# Point mutations in a minibinder against flagellar FliJ

Target, the flagellar FliJ protein of Saliterribacillus persicus: MMAKEMVYEKILSFRETEKNEAQMHYQTSMEKFEAVALKLVDLLQKKEKYEEQYYRYLERNTDVSTINMYYNYLRKIEEDISQVQRKVNKARDDMNKKQDHLTTQHVEVKKIEKIIDRKRLQLLEHEEFEERKMMDDISTRQFLGNKGRG

Starting design, a 72-residue minibinder: SLDRIVRFLMRLVVPPDEAEEAFRRMLEEVEDMDDEEVDRALIEEMEERGFPLRLARRLLRMLREEFRRRRR

Folding the sequences together gives this model.
């Protein structure tokens, strides 16, 4: 095995490690996105539940204090939804960045693999050329040697 | 409830300044479809926007479960 081939194999191993780390970071970002998405879903459901109760209380001539309590709570839910929506947007952007980074790492691994494959093919072609040259030299020496034995 | 699923999904997967237009366009596309066709169209939309299939399926399942419970 040639020293140059060992260098490229070490570079490949390093690049594969970087790709695996990028994969792990991407997976983590997806889990984070899922978590904030679940929070947003819960808040939207809570808003709908309290909107239904608010309109029912309006129909039943519930006192003004109770109606105002529900109205203020709905406003609080809207503020929470806005806050969580911003977190969802940030998590989505982060996940997209991690995906792009992973794609770049995949490309880097493929580049090194191509270099290794090309070097192996070049070595095989060189070995075949030297083998043919050696076989031609042997045939020439046998022909000349036979003439001299006469 | 379909319009709520589509609207919420677009709020998750599309930047905020594009979300309303994406919702309207998607809703028109799926309006006459059955549930299986809708699911396929929504998953394809998410994949086109860079979401892997596994995540797209989980998000859609989450939304359908949450809005199904409210119909009881």

The site lay on two helical stretches of FliJ, Y26 to E51 and I81 to Q99. It combined nonpolar residues, including F33, A37, V41 and M95, with charged ones such as E34, D42, E48 and R92. The binder met it mainly through helices 1 and 4 and the loop preceding helix 4.

All structures and outcomes here were predicted computationally, and none was checked in the laboratory. Each step made one mutation in the baseline, meaning the best design up to that point.

## Step 1: L to V at position 59

Predicted affinity fell sharply when L became V at position 59, and the mutation was discarded. In helix 4, L59 had rested against target F33, whereas the variant could not be placed reliably on FliJ. Valine is shorter and less suited to helices, so it may have left that ring poorly covered.

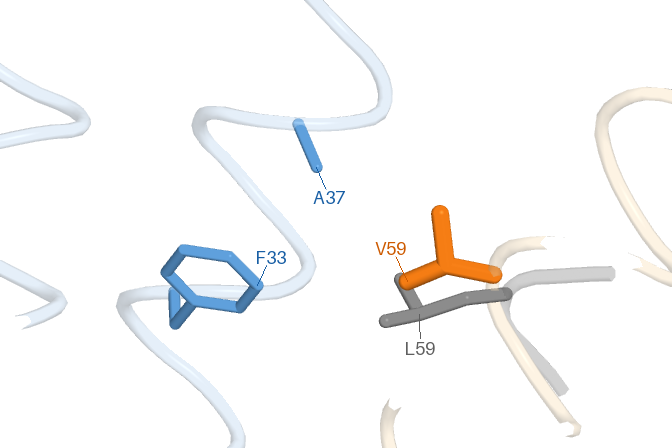
L (gray) to V (orange) at position 59, with target F33 and A37 in blue. Each close-up shows one of several predicted models, with close polar atoms joined by dashes; the description keeps to bonds found in a majority of the models.

## Step 2: P to M at position 52

P to M at position 52 was predicted to be very damaging, so the baseline stood. This loop proline had lain against target M30, and with methionine no dependable binding arrangement emerged. Proline restricts the backbone and may have shaped the loop that presented binder G50 and F51 to FliJ.

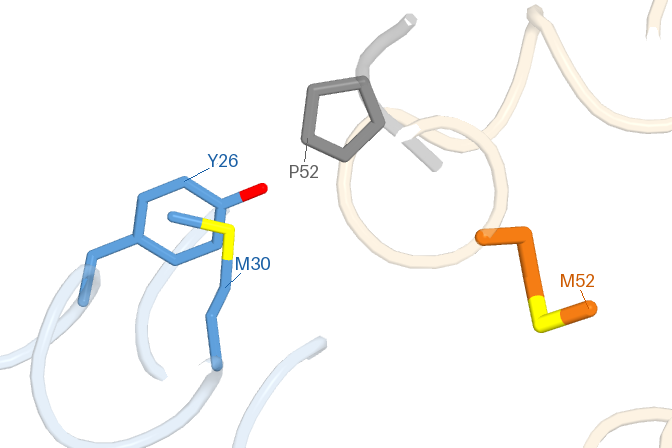
P to M at position 52, overlaid on the earlier pose, with target Y26 and M30.

## Step 3: R to M at position 70

R to M at position 70 left predicted affinity about level and was not adopted. Near the binder's C terminus, a salt bridge to target E48 gave way to glancing contact with target Q45 and K49. That bridge apparently contributed little.

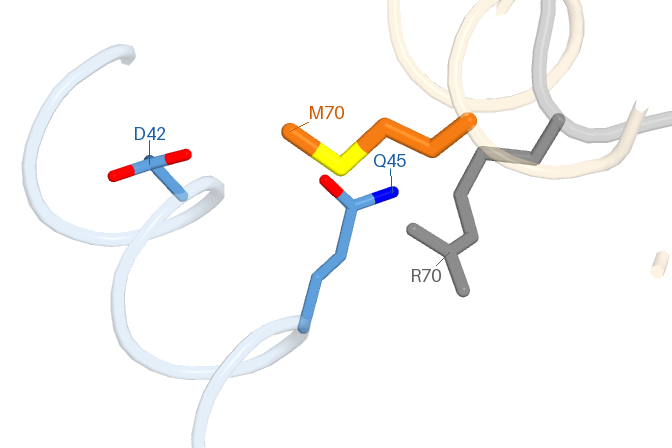
R to M at position 70, the old binder overlaid on the new pose, with target D42 and Q45.

## Step 4: R to Y at position 54

R to Y at position 54 was predicted to be tolerated, without displacing the baseline. The helix 4 arginine had no lasting partner on FliJ, and tyrosine only grazed target Q27 and E34. Binder L12 gained contact with target L40, to no evident benefit.

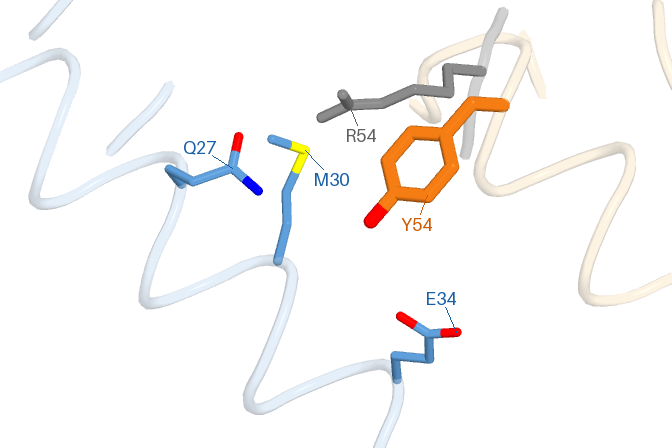
R to Y at position 54, with target Q27, M30 and E34.

## Step 5: V to Y at position 13

With V to Y at position 13, predicted affinity decreased, and valine stayed. It had sat at the end of helix 1, just brushing target R92. The variant's placement was uncertain, perhaps because a bulky ring did not fit beside the neighbouring interface residues.

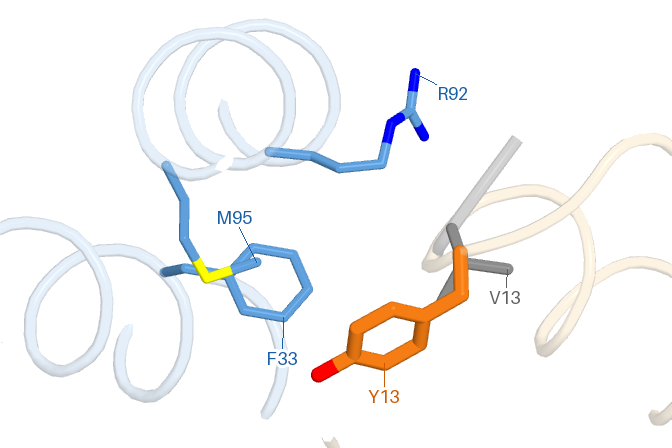
V to Y at position 13, with target F33, R92 and M95.

## Step 6: L to I at position 63

Predicted affinity rose with L to I at position 63, which entered the baseline. Both side chains made only marginal contact from helix 4 to target V41, so the contacts did not explain the gain.

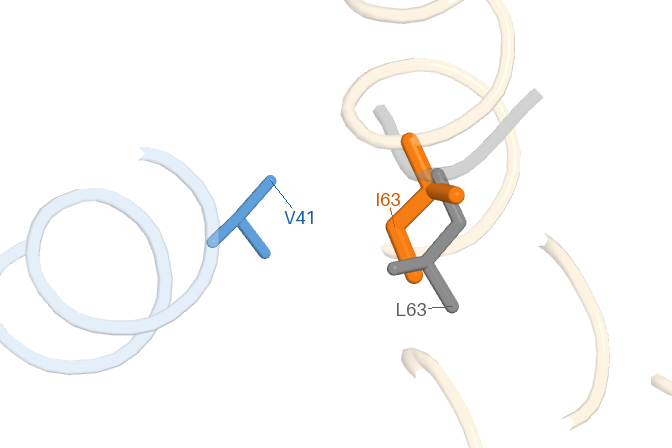
L to I at position 63, with target V41.

## Step 7: I to Y at position 63

I to Y at position 63 brought a large increase in predicted affinity and was carried forward. Isoleucine had skimmed target V41, and tyrosine held no consistent contact with FliJ at this stage. The gains appeared in helix 1, where binder R11 settled against target L40, and binder L12 against target F33 and V88. The larger ring may have acted indirectly, adjusting how the binder's helices sat together.

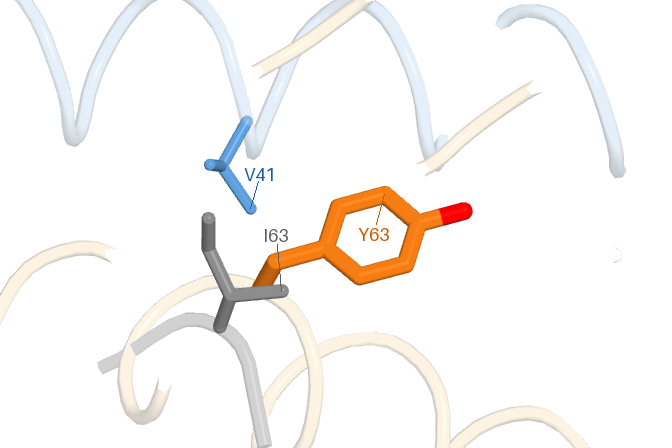
I to Y at position 63, with target V41.

## Step 8: R to K at position 4

Predicted affinity hardly moved with R to K at position 4, and the baseline kept arginine. Either helix 1 residue leaned on target E48 and formed a salt bridge with it, suggesting that both positive side chains served. A new hydrogen bond from binder R70 to target Q45 made no clear difference.

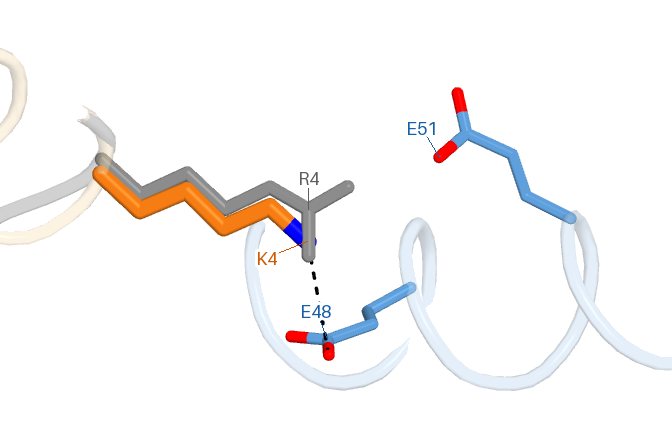
R to K at position 4, with target E48 and E51.

## Step 9: P to L at position 52

P to L at position 52 caused a steep fall in predicted affinity and was dropped. In this baseline, proline lay only lightly against target Y26, M30 and Q99, yet leucine left the complex without a well-defined arrangement. This pointed to a role in loop shape more than in direct contact.

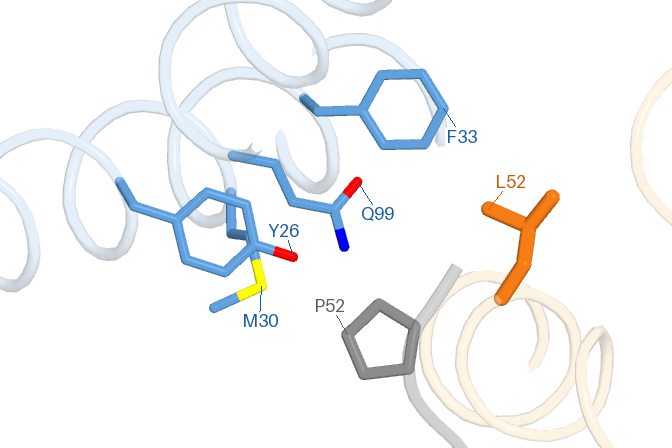
P to L at position 52, overlaid on the earlier pose, with target Y26, M30, F33 and Q99.

## Step 10: P to I at position 52

P to I at position 52 was predicted to be severely damaging, and proline remained. Its light contacts with target Y26, M30 and Q99 gave way to an unreliable fit. Methionine, leucine and isoleucine all fared similarly, so nonpolar character evidently could not replace the proline ring.

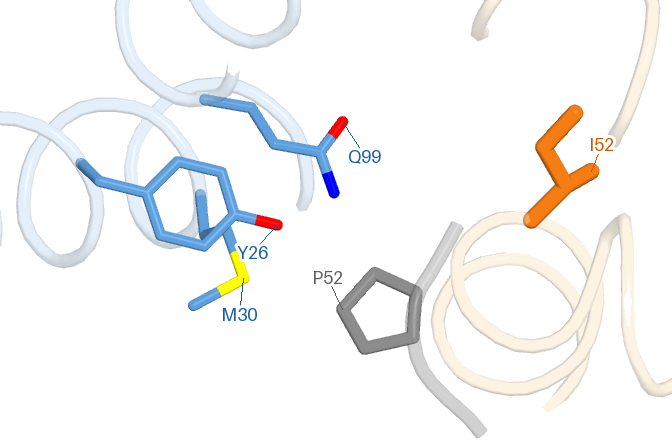
P to I at position 52, overlaid on the earlier pose, with target Y26, M30 and Q99.

## Step 11: L to G at position 12

After L to G at position 12, predicted affinity decreased greatly, and the baseline was unchanged. From helix 1, leucine had nestled among target F33, A37 and V88, with a backbone hydrogen bond to target R92. The variant found no convincing position, probably because glycine both removed this nonpolar anchor and loosened the helix.

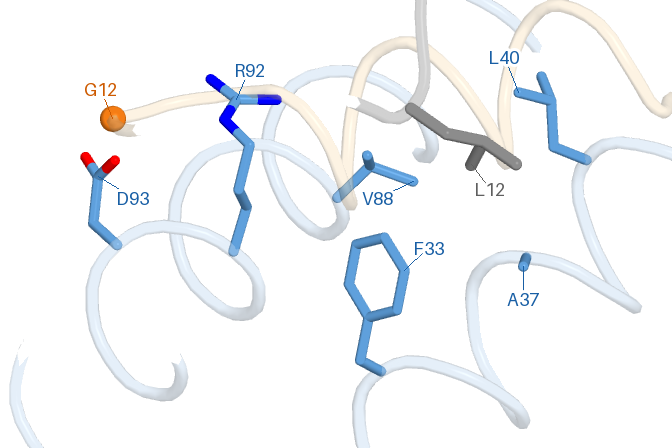
L to G at position 12, overlaid on the earlier pose, with target F33, A37, L40, V88, R92 and D93.

## Step 12: L to V at position 55

L to V at position 55 was predicted to be highly damaging and was set aside. The helix 4 leucine had spanned target M30, E34 and M95, touching both stretches of the site. With valine the binding geometry was unresolved. As at position 59, shorter reach or a weaker helix could have been responsible.

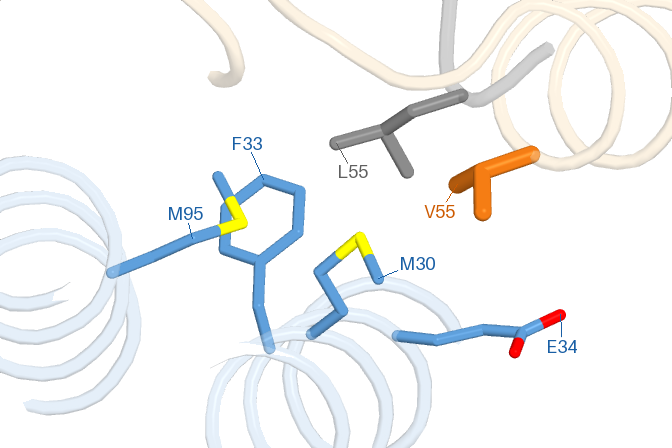
L to V at position 55, with target M30, F33, E34 and M95.

## Step 13: E to R at position 66

E to R at position 66 was predicted to be advantageous and joined the baseline. The helix 4 glutamate had touched target V41 while holding a negative charge near target D42. Arginine kept the V41 contact, formed a salt bridge with D42, and met target Q45 through packing and a backbone hydrogen bond. Binder F67 also reached target V41, while binder R70 stopped resting on target Q45. Turning repulsion into attraction was the likeliest source of the gain.

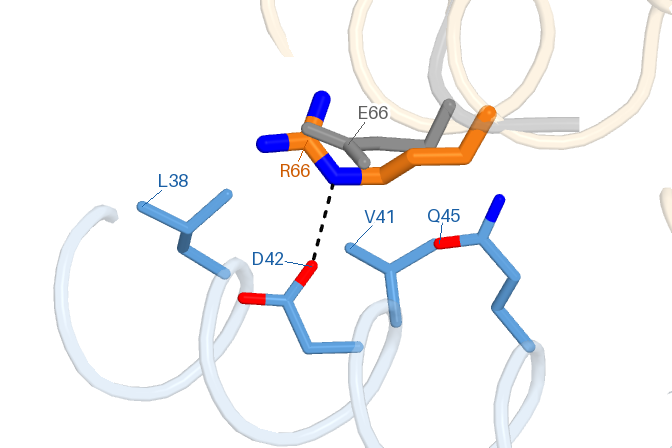
E to R at position 66, with target L38, V41, D42 and Q45.

## Step 14: R to K at position 49

R to K at position 49 left predicted affinity essentially unchanged and was not retained. Neither residue engaged FliJ persistently from helix 3, and the charge was conserved. Binder F67 lost its contact with target V41 at no apparent cost.

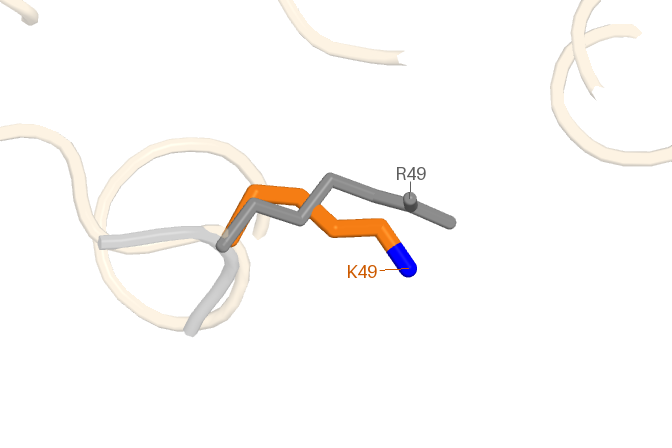
R to K at position 49, with no target residue near enough to be drawn.

## Step 15: F to R at position 8

Predicted affinity fell heavily with F to R at position 8, so phenylalanine was kept. Its ring had extended from helix 1 over target L40, V41 and L44, whereas the variant gave no trustworthy model of the complex. Burying a charge against this nonpolar patch was probably costly.

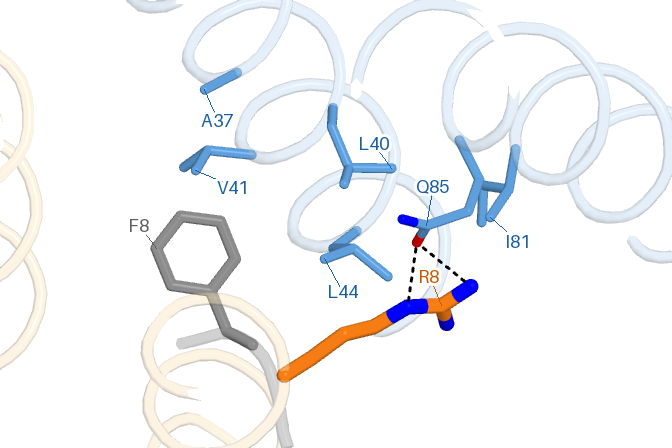
F to R at position 8, with target A37, L40, V41, L44, I81 and Q85.

## Step 16: M to K at position 62

M to K at position 62 decreased predicted affinity and was rejected. In helix 4, methionine had covered target A37, L38 and V41. Lysine kept only L38 of these and added a salt bridge to target E34.

Elsewhere, binder R4 gained a salt bridge to target E51, and binder P52 settled against target M30 and M95. However, binder L12 lost target V88, and the backbone hydrogen bonds from binder V14 and G50 to target R92 and Q99, respectively, disappeared. The new charge pairs apparently did not make up for these losses.

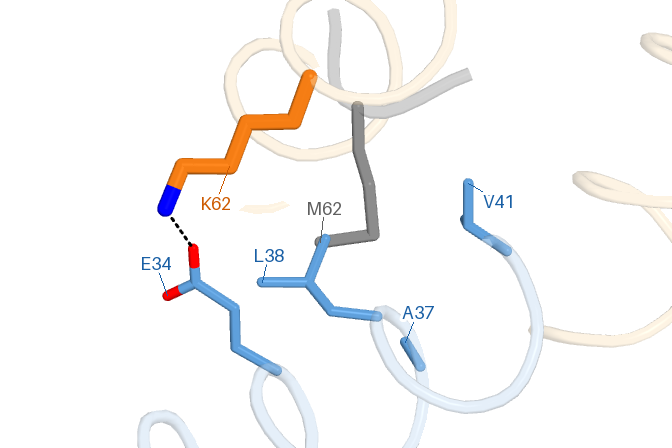
M to K at position 62, with target E34, A37, L38 and V41.

## The final design

The best design was the baseline from step 13: SLDRIVRFLMRLVVPPDEAEEAFRRMLEEVEDMDDEEVDRALIEEMEERGFPLRLARRLLRMYRERFRRRRR

It carried L to Y at position 63, reached by way of isoleucine, and E to R at position 66. Its predicted affinity was far above that of the start, and its interface was modelled with confidence. In this complex, binder Y63 did contact target V41, and binder F67 lay along target V41, L44, Q45 and E48.

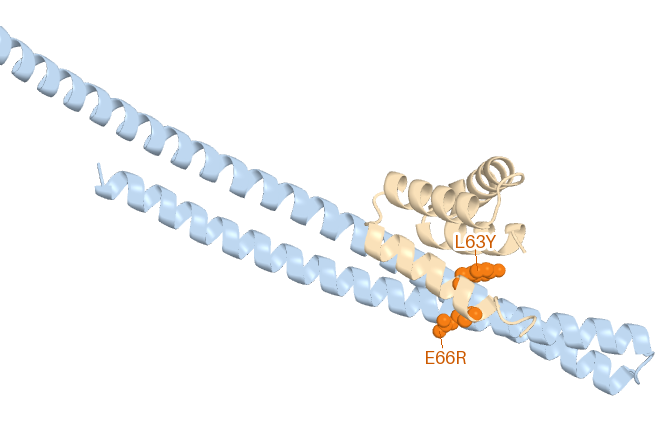
The final complex, with FliJ in pale blue, the binder in pale orange and the side chains that differ from the start as orange spheres.

## What FliJ wanted from a binder

The predictions favored a core of sizeable nonpolar side chains. Binder F8 covered target L40, V41 and L44, and binder M62 covered target A37, L38 and V41. Binder L12, F51, L55 and L59 gathered over the patch around target F33 and M95. Proline at position 52 and tyrosine at position 63 were also preferred, possibly for their effects on the binder's shape.

Around that core, the models favored arginine over glutamate at position 66, facing target D42, and accepted arginine or lysine at position 4, facing target E48. Binder R58 paired with target E34 but was never varied. Positions 49, 54 and 70 tolerated the single replacement tried at each.

The predictions argued against shortening the binder's leucines at 12, 55 and 59, exchanging its P52 for a larger nonpolar residue, or placing tyrosine at 13. They also disfavored positive charge at 8 or 62, even where it formed a new salt bridge.